# Designing a nanobody against a YlxR domain-containing protein

The target is a YlxR domain-containing protein from Chloroflexota: MMSPKHIPLRTCVQCRQVKPKRELVRVVRSPQGTVEVDERGKAAGRGAYLCRNRVCWERALAGDRLGHALEIKISATDRERLAEYSCRFPAVEQEPADREKGERAAALAES

The starting nanobody, numbered sequentially along the chain: DVQLQASGGGSVQAGGSLRLSCVASQNTFGRILVGWYRQVPGSQRERVALILGSYTEYAGSVEGRFTISRDNAKNSIYLQMNNLKPEDSAVYYCRAIGSRSYWGQGTQVTVSS

Here is the predicted structure of the unmutated complex.
Amino acid sequence: MMSPKHIPLRTCVQCRQVKPKRELVRVVRSPQGTVEVDERGKAAGRGAYLCRNRVCWERALAGDRLGHALEIKISATDRERLAEYSCRFPAVEQEPADREKGERAAALAES
Amino acid sequence: DVQLQASGGGSVQAGGSLRLSCVASQNTFGRILVGWYRQVPGSQRERVALILGSYTEYAGSVEGRFTISRDNAKNSIYLQMNNLKPEDSAVYYCRAIGSRSYWGQGTQVTVSS
């Protein structure tokens, strides 16, 4: 594989997409056992990566993949902090539901 | 953006039950971390229960007695509080963690011996 520039890639633990590292957020289990955001990517400890979008964070915080990857049960306090952090990310673009709703309205109008 | 309204507080004797309700202005509870918190004057607000999807979490002092639940059709979350103790007396708040933290107004729970 040719890599004309060194662009480190990582996999989002939730959606499994491979992206440039800078497009992901590293979440780390610190040596003290806290789970926290590692903004700079330099914190010591076991890490996992999440996309910079709300859907991946919502699913990660409701499910088990993040805790499994970090080999820890994420505490309620850490889960609250991570949920607050995730609010900075936009919701993903509107889903096909907007298109489906428009198509449904048009179908009703034709009837 | 989310407006929260909490209700259902009141006075009850020890061993009794109450059900708190929190209604959101939008159908958002199924997608964000939400919960109930309580505060006694002079103390820090403490977490009582959280819910997000199938995830639930309870403070140890209320586990087995309190149940958090969600009704997405009514844009509501609930706290069923059974076997109440005087130590449960507090102002109870609902909270939603969306684009920022949203808090409901408090509802007073008073448990007498």

All structures and binding effects here are computational predictions, not experimental measurements.

## Y55M

Carrying Y55M in CDR2, the nanobody formed a complex predicted to be less stable than the baseline, which was the starting design. The tyrosine had rested against the target's A62 and R79 and hydrogen-bonded to R79. Methionine only grazed the target's K73 and R79, and the nanobody shifted position. A thin, flexible chain was probably a poor substitute for a broad ring, and Y55 stayed.

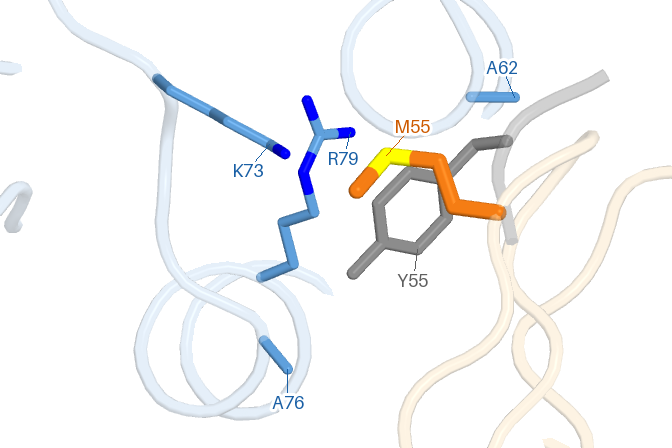
Y55M near the target's A62, K73, A76 and R79, with the old side chain in gray, the new one in orange and target residues in blue. Here and below, any dashes link polar atoms that lie close in one sampled model; only those that persist from model to model count as bonds in the text.

## L52I

With L52I, also in CDR2, predicted affinity was higher than the baseline's. Isoleucine kept leucine's contacts with the target's L61 and A62 and reached R79 as well. The binder's I32 also settled against the target's R54 and E58, although Y55 lost its hydrogen bond. Moving the side chain's branch point apparently improved the fit while keeping this patch hydrophobic. L52I became the baseline.

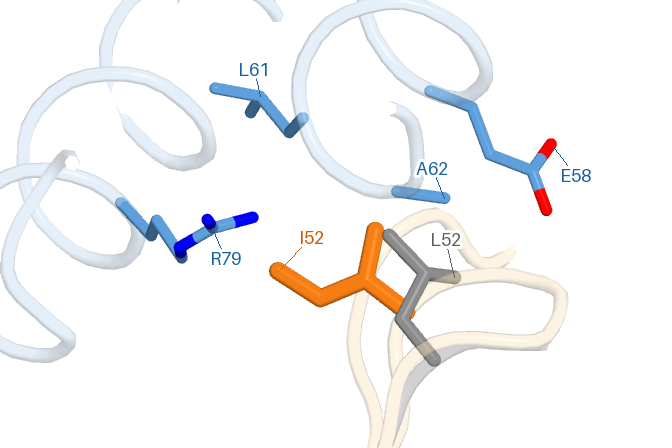
L52I beside the target's E58, L61, A62 and R79.

## S99W

In the computational screen, S99W in CDR3 was predicted to weaken binding. Serine had made only glancing contact with the target's R54 and C87, and the much larger tryptophan did no more. The binder's G98 gained a backbone hydrogen bond to R54, so the contacts did not explain the decline. S99 was kept.

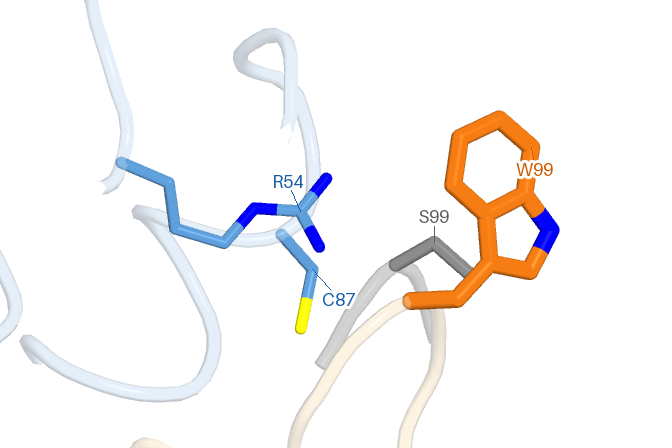
S99W with the target's R54 and C87.

## L33I

The modelled complex carrying L33I in CDR1 appeared far less stable than the baseline. Leucine had lain against the target's helical residues E80 and A83. Isoleucine touched R79 and A83 instead, and the neighboring binder residue I32 lost contact with the target's R54. The same swap that helped at position 52 was costly here, suggesting a site sensitive to exact shape. L33 stayed.

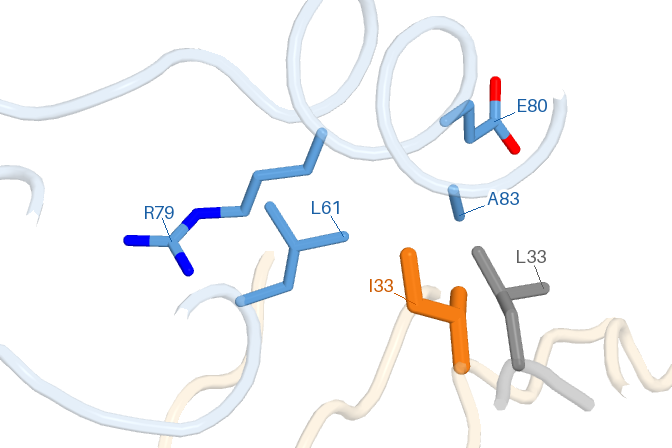
L33I among the target's L61, R79, E80 and A83.

## R31H and G53Y

Pairing R31H in CDR1 with G53Y in CDR2 gave much lower predicted affinity. The binder's R31 had only brushed the target's E58, and histidine made no steady contact. Where glycine had hardly reached the target, Y53 hydrogen-bonded to E58 and leaned on both E58 and A62.

However, the binder's I52 lost the target's L61 and A62, and Y55 also lost A62. The new ring may have crowded out its neighbors, though the two replacements' effects could not be separated. Neither was kept.

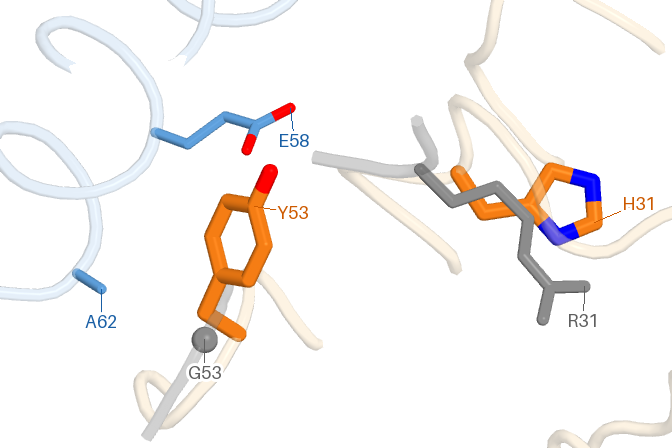
G53Y and R31H, shown with the target's E58 and A62.

## R95N

R95N in CDR3 was predicted to weaken binding sharply. Arginine had formed salt bridges with the target's E80 and E84, which sit one helical turn apart. Asparagine is short and neutral, so it could not supply that charge pairing. The variant had no reliably predicted binding position, leaving its contacts unknown, and R95 stayed.

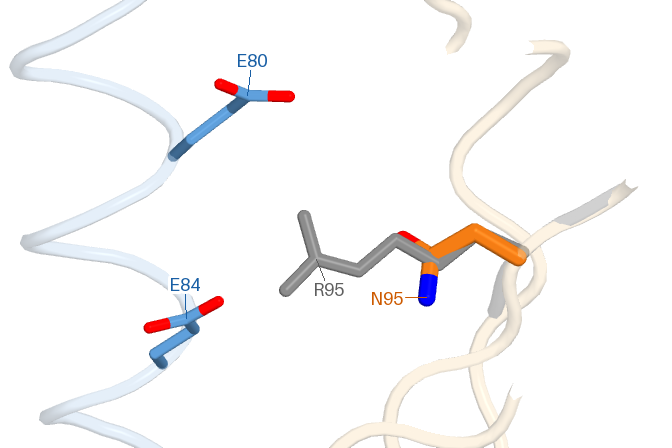
R95N laid onto the earlier design's pose, with the target's E80 and E84.

## L33Y

With L33Y, the predicted complex appeared about as stable as the baseline. Tyrosine touched the target's E80 and A83, as leucine had, while the nanobody shifted and its L50 came against the target's A76. That adjustment may have accommodated the ring, but it brought no clear gain, and leucine was retained.

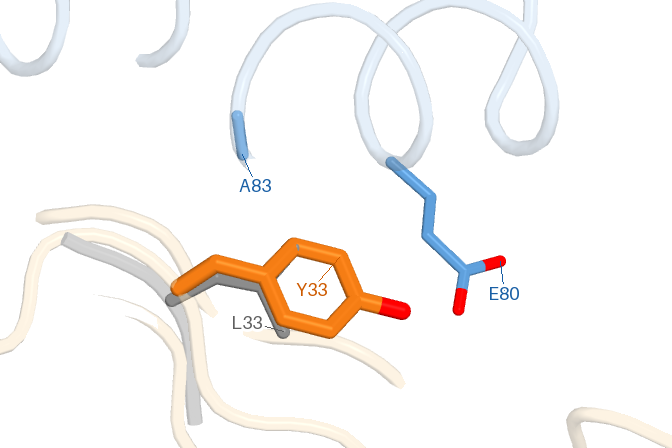
L33Y next to the target's E80 and A83.

## R95L

The R95L variant's computed affinity was lower than the baseline's. Arginine's salt bridges to the target's E80 and E84 gave way to a faint contact with E80. In the binder, framework residue Y37 also stopped pressing against E80, though L50 gained the target's A76. With both a polar and a hydrophobic replacement faring worse, the long, positively charged side chain seemed to be what mattered. R95 remained.

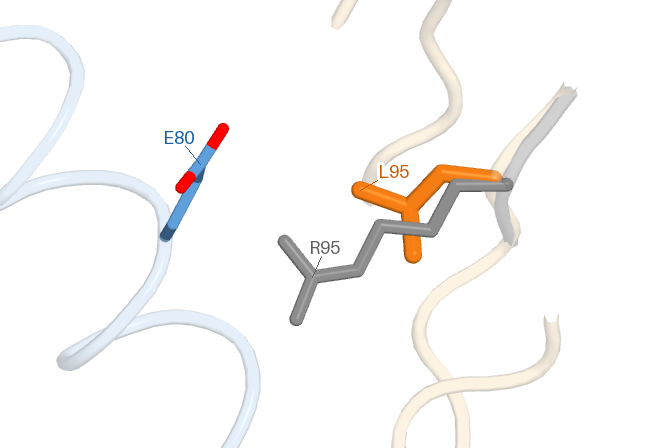
R95L near the target's E80, with the old binder laid onto the new pose.

## Y55W

The screen predicted that Y55W would strengthen binding. Tryptophan preserved tyrosine's contacts with the target's A62 and R79 and extended to A76, while the binder's L50 gained contact with the target's E80. Small alanines and the long stem of an arginine offer a surface that a wide, flat ring can cover, which may explain why tryptophan did better where methionine had done worse. Y55W joined L52I in the baseline.

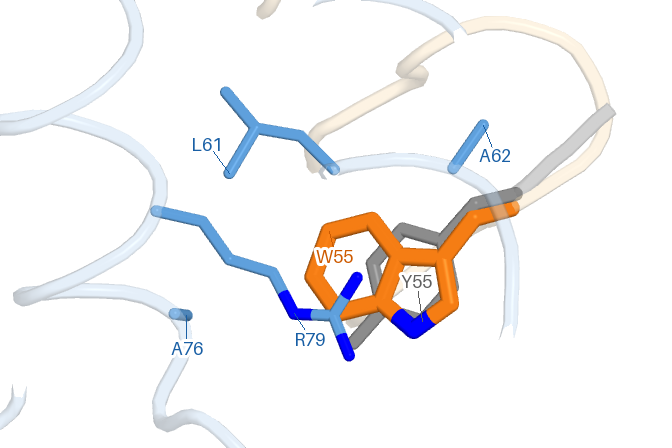
Y55W with the target's L61, A62, A76 and R79.

## L33Q

Carrying L33Q, the modelled complex looked far less stable than the baseline. Leucine's contacts had been with the target's E80 and A83, but with glutamine no dependable binding arrangement emerged. A flexible, polar amide was probably ill-suited to covering alanine and the carbon stem of glutamate. The replacement was dropped.

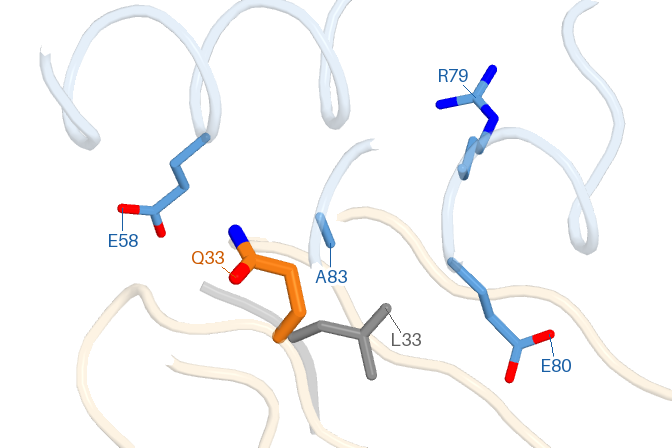
L33Q laid onto the earlier design's pose, among the target's E58, R79, E80 and A83.

## I32E and E57D

Together, I32E in CDR1 and E57D in CDR2 raised predicted affinity above the baseline's. At position 57, the shorter aspartate kept glutamate's contact with the target's A76. At position 32, isoleucine's contacts with the target's R54 and E58 disappeared, and the new glutamate sat close to E58, a normally unfavorable meeting of negative charges.

Next door, however, the binder's R31 formed a salt bridge with E58 and nestled against it and the target's V55. This may have outweighed both the repulsion and some losses in CDR2, where I52 left the target's R79 and W55 left A62. Neither replacement was tested alone, so the credit belonged to the pair, and both entered the baseline.

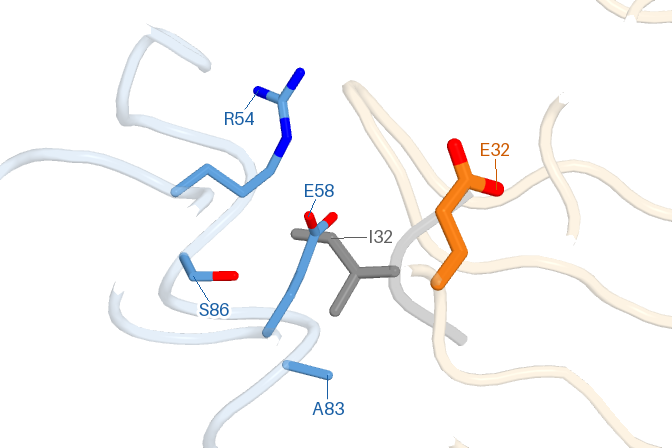
I32E with the target's R54, E58, A83 and S86.

## G53V and W55D

The combination of G53V and W55D in CDR2 was predicted to weaken binding greatly. Glycine had only skimmed the target's A62, while tryptophan had covered A76 and R79. The variant could not be placed on the target with confidence. Losing the ring and adding bulk in place of glycine were both plausible causes, and neither replacement was carried forward.

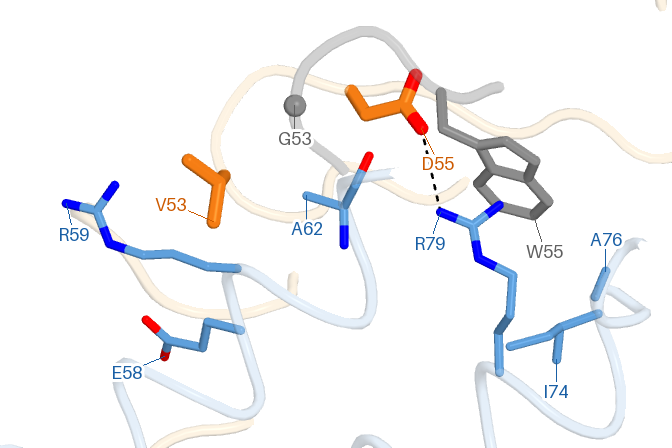
W55D and G53V, shown with the target's E58, R59, A62, I74, A76 and R79.

## R31F

With R31F, the predicted complex was less stable than the baseline. Phenylalanine made only slight contact with the target's E58, giving up arginine's salt bridge and its contact with the target's V55. The binder's E32 found a salt bridge to the target's R54 and was relieved of its repulsion with E58, but L50 lost the target's A76 and I52 lost E58. The new charge pair apparently could not cover those losses, so R31 stayed.

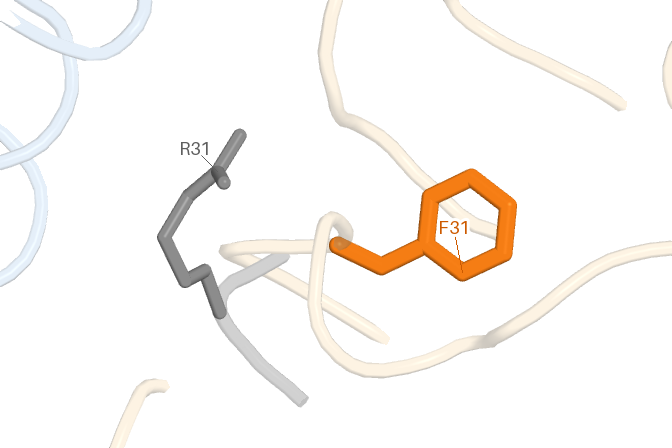
R31F with the old binder laid onto the new pose and no target residue close enough to draw.

## W55Q

The W55Q variant's predicted affinity fell far below the baseline's. Glutamine hydrogen-bonded to the target's R79 but lacked tryptophan's broad contact with A76 and R79. Over in CDR1, the binder's R31 also lost its hold on the target's V55 and E58. A hydrogen bond seemed no substitute for aromatic surface at this position, and W55 was kept.

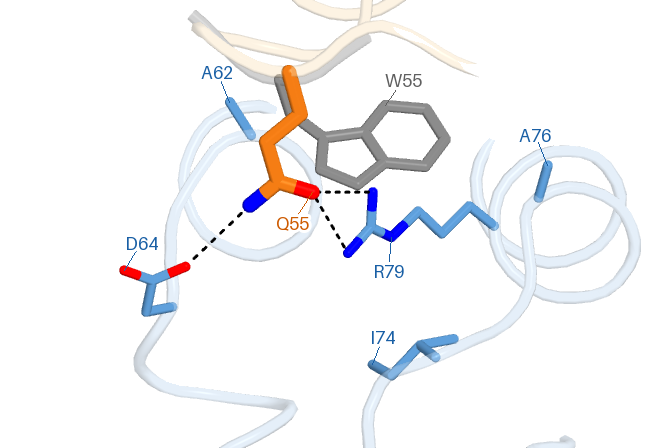
W55Q near the target's A62, D64, I74, A76 and R79.

## L33F

L33F was predicted to weaken binding substantially. In this baseline leucine lay against the target's R79 and A83, whereas phenylalanine met E80 and A83. The binder's R31 lost close packing with the target's V55 and E58, as did framework residue R47 with E80. The ring may have unsettled the surrounding fit, although the similar tyrosine had been tolerated in an earlier baseline, so size alone was an incomplete explanation. L33 stayed.

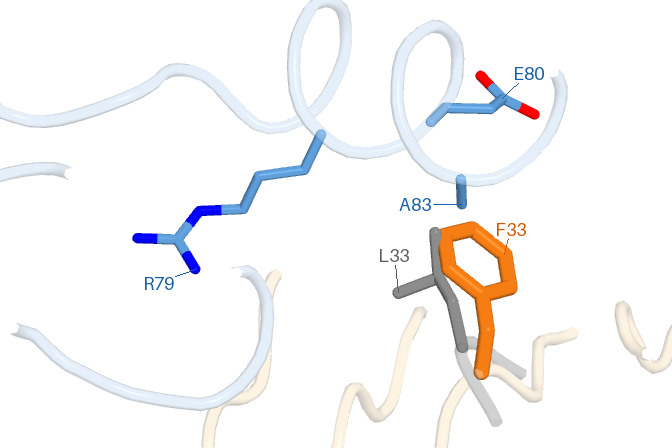
L33F beside the target's R79, E80 and A83.

## G98N

Carrying G98N in CDR3, the modelled complex appeared about as stable as the baseline. Glycine's backbone hydrogen bond to the target's R54 was replaced by light contacts with R54, E58 and C87, while the repulsion between the binder's E32 and the target's E58 disappeared. The loss and the relief may have cancelled out, and G98 was retained.

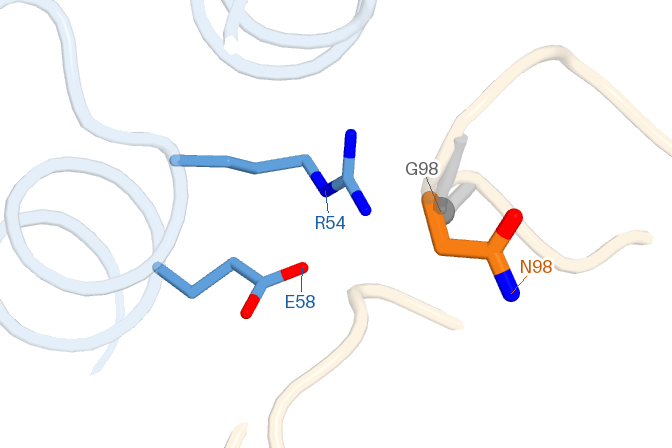
G98N with the target's R54 and E58.

## The best design

The best design combined I32E, L52I, Y55W and E57D. It was predicted to bind far better than the starting nanobody, with a confidently modelled interface.

Its sequence: DVQLQASGGGSVQAGGSLRLSCVASQNTFGRELVGWYRQVPGSQRERVALIIGSWTDYAGSVEGRFTISRDNAKNSIYLQMNNLKPEDSAVYYCRAIGSRSYWGQGTQVTVSS

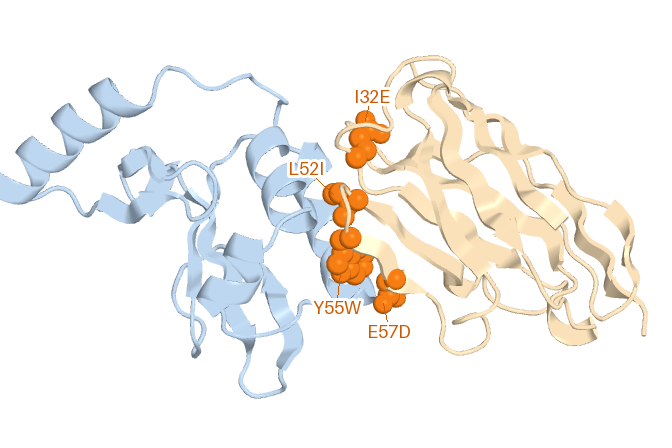
The final complex, with the target in pale blue, the binder in pale orange and side chains that differ from the start as orange spheres.

## What this target wants from a binder

The predictions favored long, positive side chains facing the target's helical glutamates: R95 against E80 and E84, and R31 against E58. The binder's framework residues Y37 and R47 also engaged E80, and I97 touched the target's A83 and E84, though none of these was varied.

Between those charges, the models favored well-fitted hydrophobic surface: isoleucine at binder position 52 against the target's L61 and A62, and tryptophan at 55 over A76 and R79. At position 33, facing the target's A83, nothing tried beat leucine, and only tyrosine matched it. E32 and D57 were supported only as a pair.

The predictions argued against neutralizing the binder's R31 or R95, giving up the aromatic ring at 55, or putting tryptophan at 99. Enlarging G53 also looked risky, although it was only tried alongside other replacements. Throughout, a new hydrogen bond or salt bridge was no guarantee of better predicted binding, especially when neighboring contacts were lost.